The target is the large ribosomal subunit protein bL9 from Pseudomonadota.

Target sequence: MSAVELILLQRVENLGQMGDVVKVKPGYARNFLLPQGKAIRANALNRERFERERVQLEALNLKRREEAERLSERMHGLSVVLIRQAGDSGSLYGSVTTRDIAEAATAAGLTVARTQVILENPIKQLGLYDVRVALHPEVSIPVTVNVARSEEEAERQARGEEIGVEKEEPSGFVEEALEETVEAPAEA

Starting binder, our first working design: GISEEEFESLLRIMFYQFEFAYELYLEALEEAGEDEEEEEEEREDFLRFFRAFLRRLERLVEEFEASQ

In silico complex, binder last:
Amino acid sequence: MSAVELILLQRVENLGQMGDVVKVKPGYARNFLLPQGKAIRANALNRERFERERVQLEALNLKRREEAERLSERMHGLSVVLIRQAGDSGSLYGSVTTRDIAEAATAAGLTVARTQVILENPIKQLGLYDVRVALHPEVSIPVTVNVARSEEEAERQARGEEIGVEKEEPSGFVEEALEETVEAPAEA
Amino acid sequence: GISEEEFESLLRIMFYQFEFAYELYLEALEEAGEDEEEEEEEREDFLRFFRAFLRRLERLVEEFEASQ
Repeated sequence: MSAVELILLQRVENLGQMGDVVKVKPGYARNFLLPQGKAIRANALNRERFERERVQLEALNLKRREEAERLSERMHGLSVVLIRQAGDSGSLYGSVTTRDIAEAATAAGLTVARTQVILENPIKQLGLYDVRVALHPEVSIPVTVNVARSEEEAERQARGEEIGVEKEEPSGFVEEALEETVEAPAEA
Repeated sequence: GISEEEFESLLRIMFYQFEFAYELYLEALEEAGEDEEEEEEEREDFLRFFRAFLRRLERLVEEFEASQ
């Protein structure tokens, strides 16, 4: 109900930069900012303490940002394969969630939590998806999520080969007379 | 790695964050009063914070020890 004042220890998207004093609801402070170590209470003593620690905090934030940038470069073009059962139409019997993607990315050498994976809706179809993963507040990368029935199908899908769901031009005018083609963002 | 000064600095900051989070928790309990469901929610929220705090503390200690 009443706002609390905090000093930010790092940049927080849509809130402020390191060193900014911000007012937030107590719930946001307790449930988001404090558990993740992103802020401290803004009072006279802590302002002095922050200023004494500023140089070290800036160095740490820069080091972590540089590490995220190097990881982003090393993981350029990262693709993860998720093998799922699907019907003939390409519809999955279940779905692919942020947890599934985080686990696959971690197994591929990009250690991330599911909260770092940006996915509005679970994936329910076979295909290639570009899913953003936040490595740092200022650094994110797209990860290609390749959902296929098998490793062999995943390789074919990655090369751009048809798997019977997309680019049905030949079959579209021969046996599939009426269909709503290309409704998905198939800019892959 | 981290230096002794960095370790001590982060540790102090973590304690101030804990103290404030605990104060917020106590205030929320007082506002909940007789509402048992709200009290349970507030307690679970604090425990979630506390578990995150413990993980951060453990990682900080490990990072410092690895720098020896």

Everything said here about structure and binding is computed; none of it has been measured in a laboratory.

## Step 1: D45E

We begin in helix 2 of the binder with D45E, which swaps one acid for another that is one carbon longer. Predicted binding of the target after D45E remains comparable, so the working design stays as it is.

In the working design, the binder's D45 forms a salt bridge with the target's R30. E45 keeps that salt bridge and adds a hydrogen bond to the target's N31. The likely reason for so little change is that the negative charge facing R30 is preserved. The extra hydrogen bond brings no visible gain.

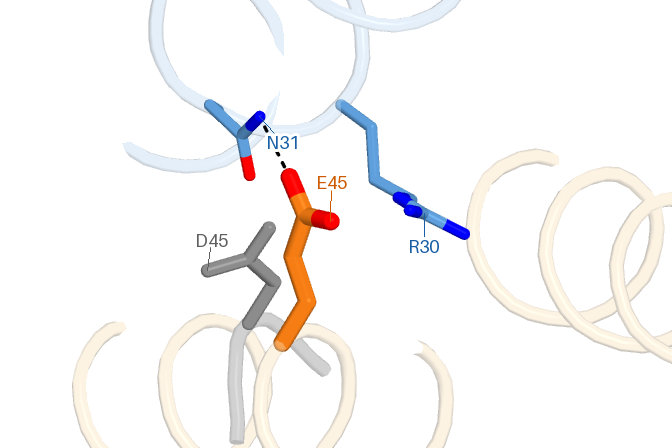
D45E in close-up, with the old side chain in gray, the new one in orange and the target's R30 and N31 in blue. Dashes in these pictures mark polar contacts in a single prediction; the text goes by what most predictions agree on, which may be fewer bonds.

## Step 2: A21G

Next comes A21G in helix 1, which removes the binder's smallest side chain, a single methyl group. Per the model, A21G probably does not alter affinity for the target, and the working design is kept.

A21 makes only slight contact with the target's R30 and L34. G21 still grazes L34 but no longer reaches R30. Presumably so small a side chain had little to contribute here, and so little to lose.

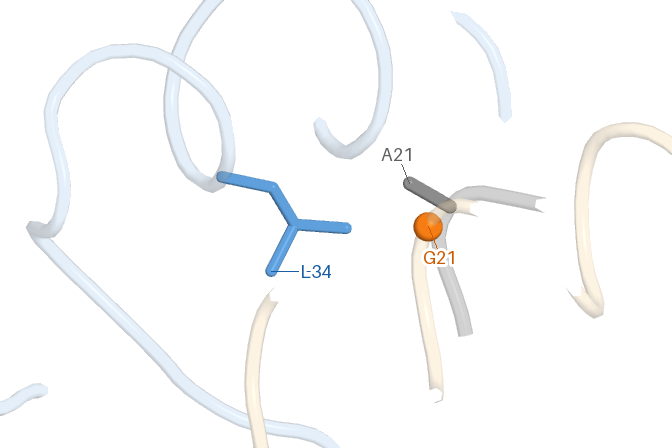
A21G in close-up, beside the target's L34.

## Step 3: I13Q + E42Q

Two mutations arrive together: I13Q in helix 1 and E42Q in helix 2. The consequence of I13Q + E42Q, by prediction, is weakened binding, and the pair is dropped.

Before the change, the binder's I13 rests against the target's L57, while E42 forms a salt bridge with the target's R30. For the double mutant, the model finds no placement it can trust, so there are no new contacts to read. Glutamine is polar where I13 was greasy, and neutral where E42 was charged, so either loss could plausibly matter. The step cannot separate them.

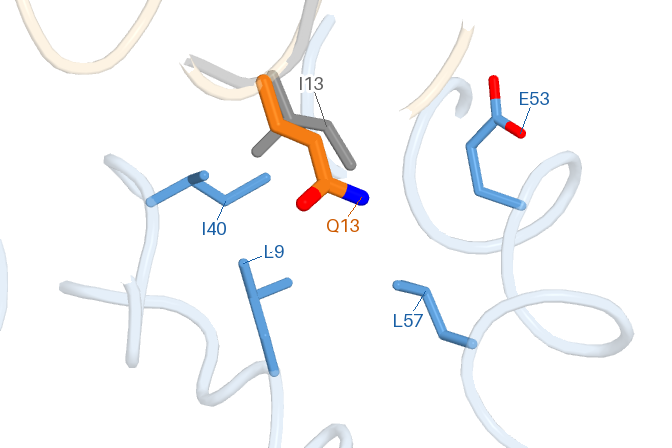
I13Q laid onto the earlier design's pose, with the target's L9, I40, E53 and L57.

## Step 4: L24V + R56V

Another pair: L24V in helix 1 and R56V in helix 2. According to the structural model, L24V + R56V decreases binding to the target, and the working design stands.

The binder's L24 lies against the target's R30, and its R56 lies along the target's Q36. Neither contact can be followed into the variant, whose predicted pose is unreliable. Valine is shorter than both residues it replaces, so lost reach is a reasonable inference. How much each mutation contributes remains open.

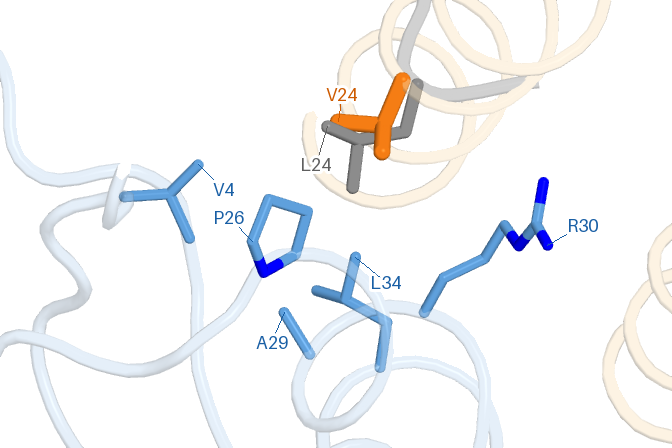
L24V laid onto the earlier design's pose, with the target's V4, P26, A29, R30 and L34.

## Step 5: R56N

Now position 56 of helix 2 is changed alone, with R56N. Predicted binding of the target after R56N deteriorates sharply, and the mutation is not carried forward.

Here R56 again starts out against the target's Q36. With N56, the model no longer settles on a dependable arrangement. Asparagine is polar, but it is much shorter than arginine and carries no charge, so it probably cannot cover Q36 in the same way. This time nothing else has changed, so the predicted loss belongs to position 56.

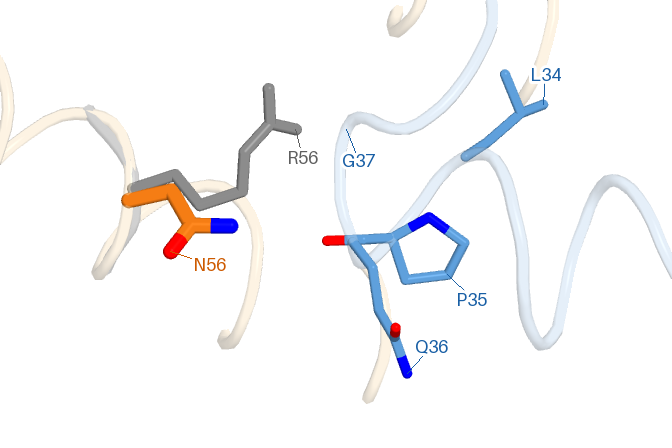
R56N laid onto the earlier design's pose, with the target's L34, P35, Q36 and G37.

## Step 6: Q17R

Back in helix 1, the mutation is Q17R, from a neutral polar side chain to a longer, positively charged one. Per the model, Q17R probably lowers affinity for the target by a large margin. The working design keeps Q17.

The binder's Q17 does two jobs. It nestles against the target's L34, G37 and I40, and its side chain hydrogen-bonds to the backbone of the target's A39. With R17, no trustworthy pose remains in which to look for either. A plausible reason is that a bulkier, charged side chain suits this partly greasy site poorly.

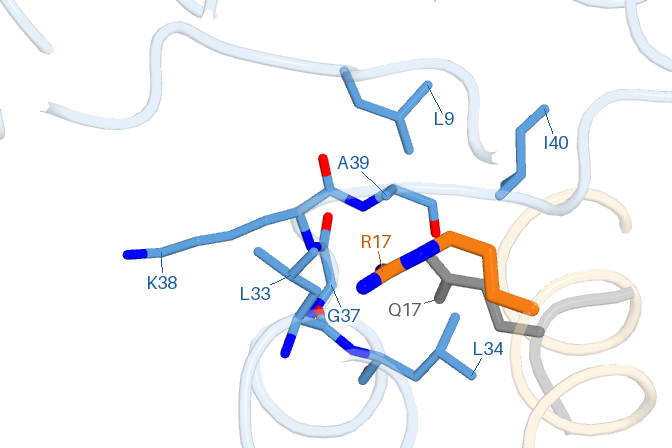
Q17R laid onto the earlier design's pose, with the target's L9, L33, L34, G37, K38, A39 and I40.

## Step 7: E23R

Still in helix 1, E23R turns a negative side chain into a positive one. The consequence of E23R is strongly weakened binding, again as a prediction, and the mutation is set aside.

In the working design, the binder's E23 forms a salt bridge with the target's R41. Arginine at position 23 would bring two positive charges together, and like charges repel. That is the likely reason for the drop, although the model gives no confident view of the variant's interface.

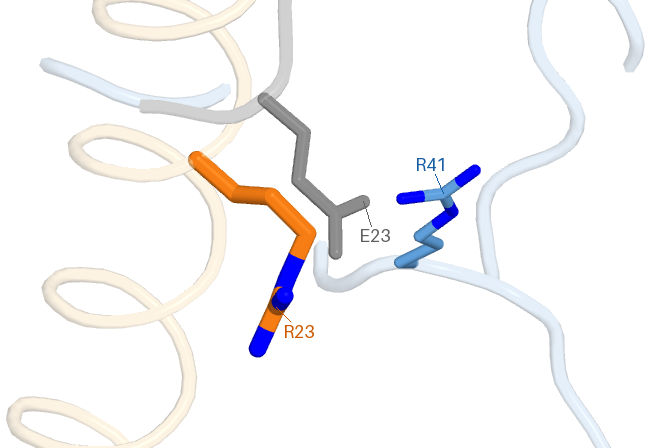
E23R in close-up, with the target's R41.

## Step 8: S3T

S3T lies in the loop before helix 1, and adds one methyl group to a small polar residue. According to the structural model, S3T increases binding to the target. It becomes part of the working design.

S3 has no lasting contact with the target, and T3 does little more than brush the target's Q56. Elsewhere, the binder's E19 gains a salt bridge with the target's R49, while the binder's E5 loses its hydrogen bond to Q56. With one contact gained and another lost, the interface does not clearly explain the improvement.

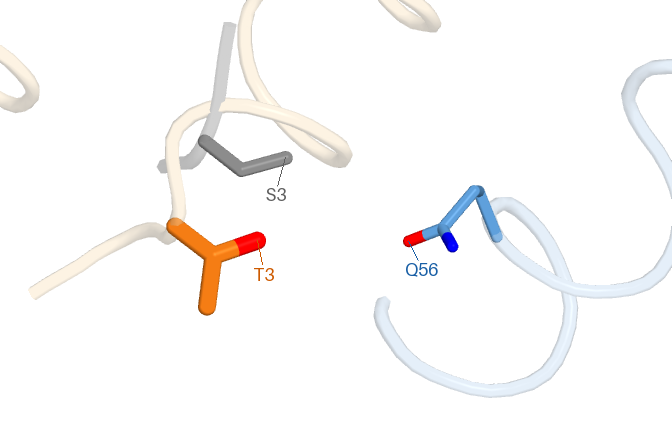
S3T in close-up, next to the target's Q56.

## Step 9: D45E

D45E returns, now on the working design that carries T3. Predicted binding of the target after D45E is once more comparable, and D45 stays.

The starting point differs slightly from before: in this model, the binder's D45 only skims the target's N31. E45 reaches the target's R30, lying against it and forming a salt bridge. Opposite charges make that a sensible contact, yet it yields no clear predicted benefit. Across both tests, the model seems indifferent to which acid sits here.

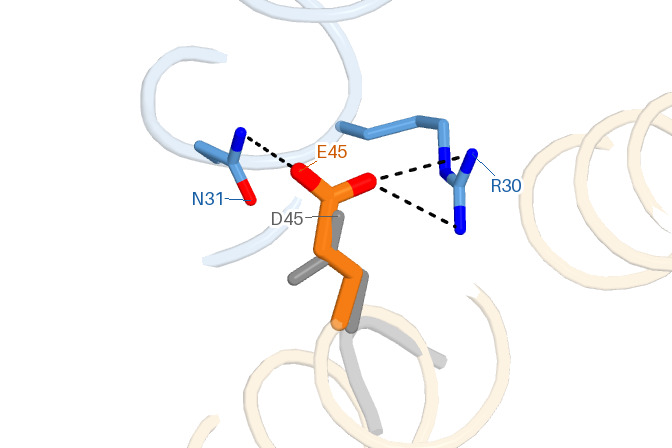
D45E in close-up on the working design with T3, with the target's R30 and N31.

## Step 10: I13W

I13W puts a large aromatic side chain in the middle of helix 1. Per the model, I13W probably does not alter affinity for the target, so I13 remains.

The binder's I13 touches the target's I40, E53 and L57. W13 keeps all three, spreads to L9, R49 and F50, and adds a hydrogen bond to E53. Meanwhile, the binder's Q17 loses its hydrogen bond to the backbone of the target's A39. Perhaps that loss offsets the added surface; at any rate, more contact here does not mean better predicted binding.

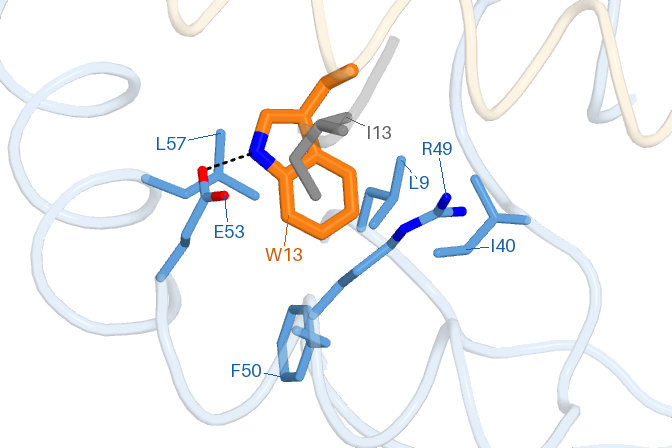
I13W in close-up, with the target's L9, I40, R49, F50, E53 and L57.

## Step 11: R56K

In helix 2, R56K keeps the positive charge but changes the group that carries it. The consequence of R56K is weakened binding in the prediction, and R56 is retained.

The binder's R56 lies snugly along the target's Q36. K56 makes only faint contact with Q36 and the neighboring G37. Since the charge survives and the close contact does not, positive charge alone is probably not enough at this position. Arginine's larger, flatter end group may cover Q36 better.

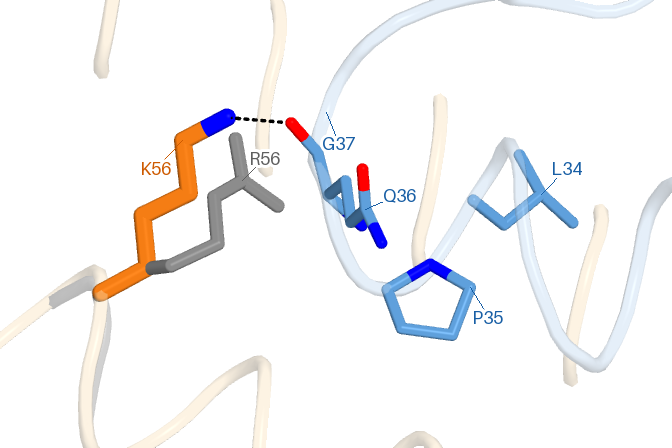
R56K in close-up, with the target's L34, P35, Q36 and G37.

## Step 12: E6D

E6D, near the start of helix 1, shortens an acid by one carbon. According to the structural model, E6D leaves binding to the target essentially unaffected, and the working design does not change.

The binder's E6 sits against the target's L60 and forms a salt bridge with the target's K63. D6 keeps the L60 contact but gives up the salt bridge, taking a hydrogen bond to the target's Q56 instead. The shorter side chain may simply trade one polar partner for another. Other contacts shift too, so the balance is hard to assign.

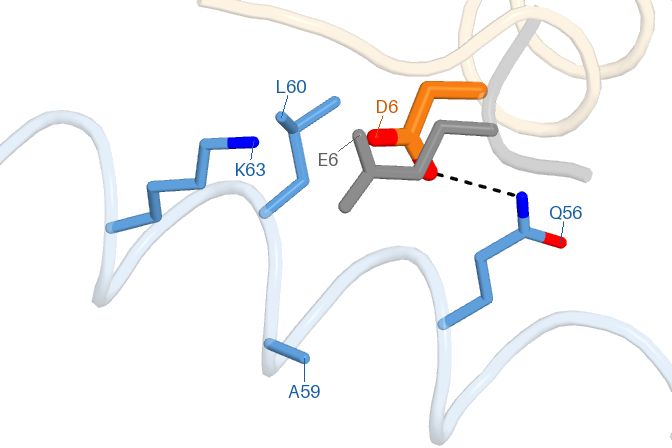
E6D in close-up, with the target's Q56, A59, L60 and K63.

## Step 13: I13H + F20N

Two helix 1 positions change at once: I13H and F20N. Predicted binding of the target after I13H + F20N deteriorates markedly, and neither mutation is kept.

The binder's I13 meets the target's I40, E53 and L57, while its F20 fills a space lined by the target's V4, L6, L34 and R41. The double mutant has no pose firm enough to interpret. Both replacements are more polar, which probably suits these largely greasy surroundings badly. The step does not show which one costs more.

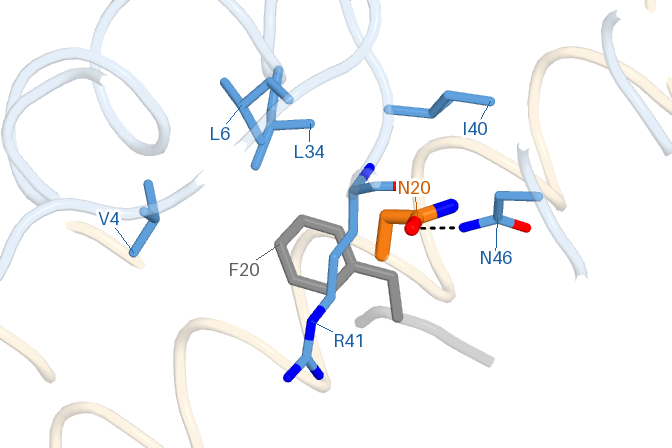
F20N in close-up, with the target's V4, L6, L34, I40, R41 and N46.

## Step 14: S9L + L10E

Two neighbors in helix 1 change character: S9L goes from polar to greasy, and L10E from greasy to acidic. Per the model, S9L + L10E probably boosts affinity for the target, and both join the working design.

The binder's S9 hydrogen-bonds to the target's E53 and touches Q56. L9 gives up that bond but covers E53, Q56 and L57. E10 keeps L10's contact with the target's L60 and adds a salt bridge with R64. Matching a greasy side chain to L57 and an acid to R64 is a plausible reason for the gain, though the two effects remain unseparated.

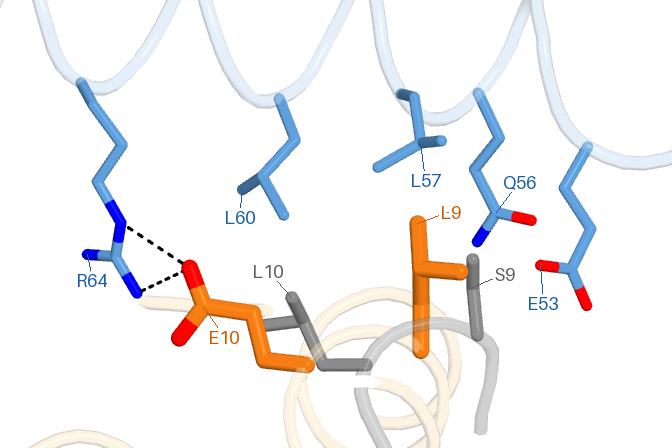
S9L and L10E in close-up, with the target's E53, Q56, L57, L60 and R64.

## Step 15: Q17W + F20V

Q17W and F20V, both in helix 1, enlarge one side chain and shrink another. The consequence of Q17W + F20V is much weaker predicted binding, and the working design is unchanged.

The binder's Q17 holds the backbone of the target's A39 and rests on L34, G37 and I40. Its F20 covers V4, L6, L34 and R41. With both replaced, the model commits to no clear interface. Tryptophan cannot stand in for glutamine's amide, and valine covers less than phenylalanine, so either change might contribute.

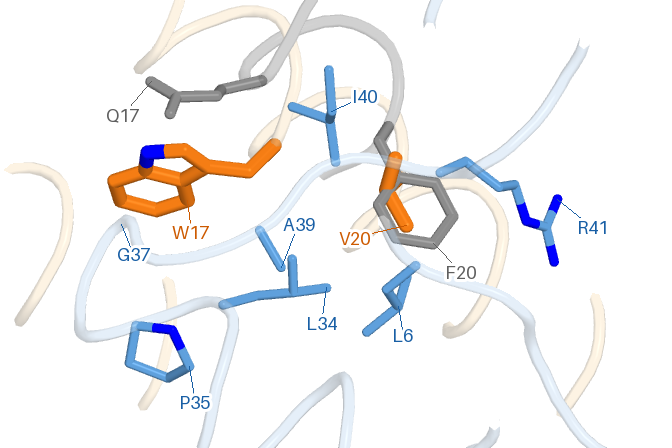
Q17W and F20V in close-up, with the target's L6, L34, P35, G37, A39, I40 and R41.

## Step 16: Y16D

Y16D replaces a large aromatic residue in helix 1 with a small acid. According to the structural model, Y16D increases binding to the target, and it enters the working design.

The binder's Y16 lies against the target's R49 and hydrogen-bonds to it. D16 hydrogen-bonds to the target's N46 instead. The backbone of the binder's G1 also gains a hydrogen bond to the target's E67, but the binder's R12 now sits near R49, a like charge. A compact polar side chain may suit N46, but with contacts both gained and lost, that is only a partial explanation.

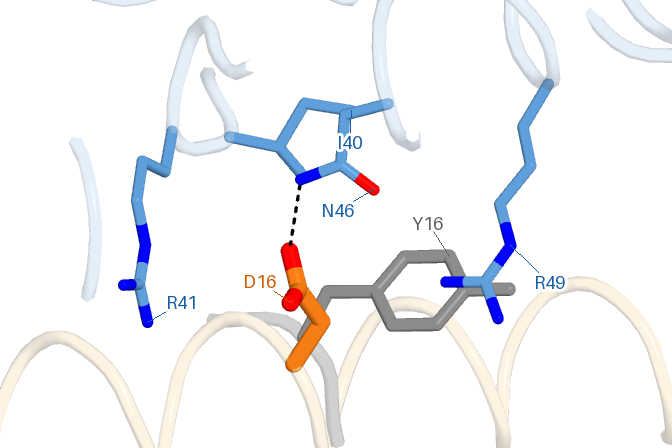
Y16D in close-up, with the target's I40, R41, N46 and R49.

## Where the design ends up

The best design overall is the last working design, carrying S3T, S9L, L10E and Y16D. Its predicted binding is far better than that of the starting binder.

Final binder: GITEEEFELELRIMFDQFEFAYELYLEALEEAGEDEEEEEEEREDFLRFFRAFLRRLERLVEEFEASQ

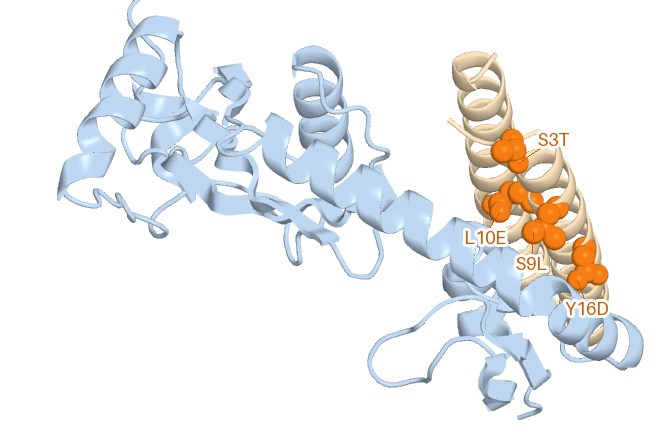
The whole final complex, with the target in pale blue, the binder in pale orange and the side chains that differ from the start as orange spheres.

## What this target wants from a binder

The predictions favor a first helix that alternates greasy and charged contacts. Position 13 wants a greasy side chain: isoleucine and tryptophan score alike, while polar replacements appear only in pairs that lose. Phenylalanine at 20 looks valuable against the target's V4, L6 and L34, though it was never tested alone. Position 17 favors glutamine, which can reach the backbone of the target's A39; arginine there is predicted to be very costly.

Charge should answer charge. An acid at 23 faces the target's R41, and reversing it is strongly disfavored. Acids at 10 and 42 pair with R64 and R30, though neither was tested in isolation. At 45 and 6, aspartate and glutamate perform about equally.

In helix 2, position 56 favors arginine itself: asparagine and lysine both lose when tested alone. Leucine at 9 and aspartate at 16 accompany predicted gains, the first only together with L10E. Threonine at 3 helps too, for reasons the contacts leave unclear.

What to avoid, then, is positive charge facing R41, short side chains at 56, and polar ones in the greasy patches. Nor should added contacts be taken as added affinity: I13W and D45E both gain them without a clear predicted benefit.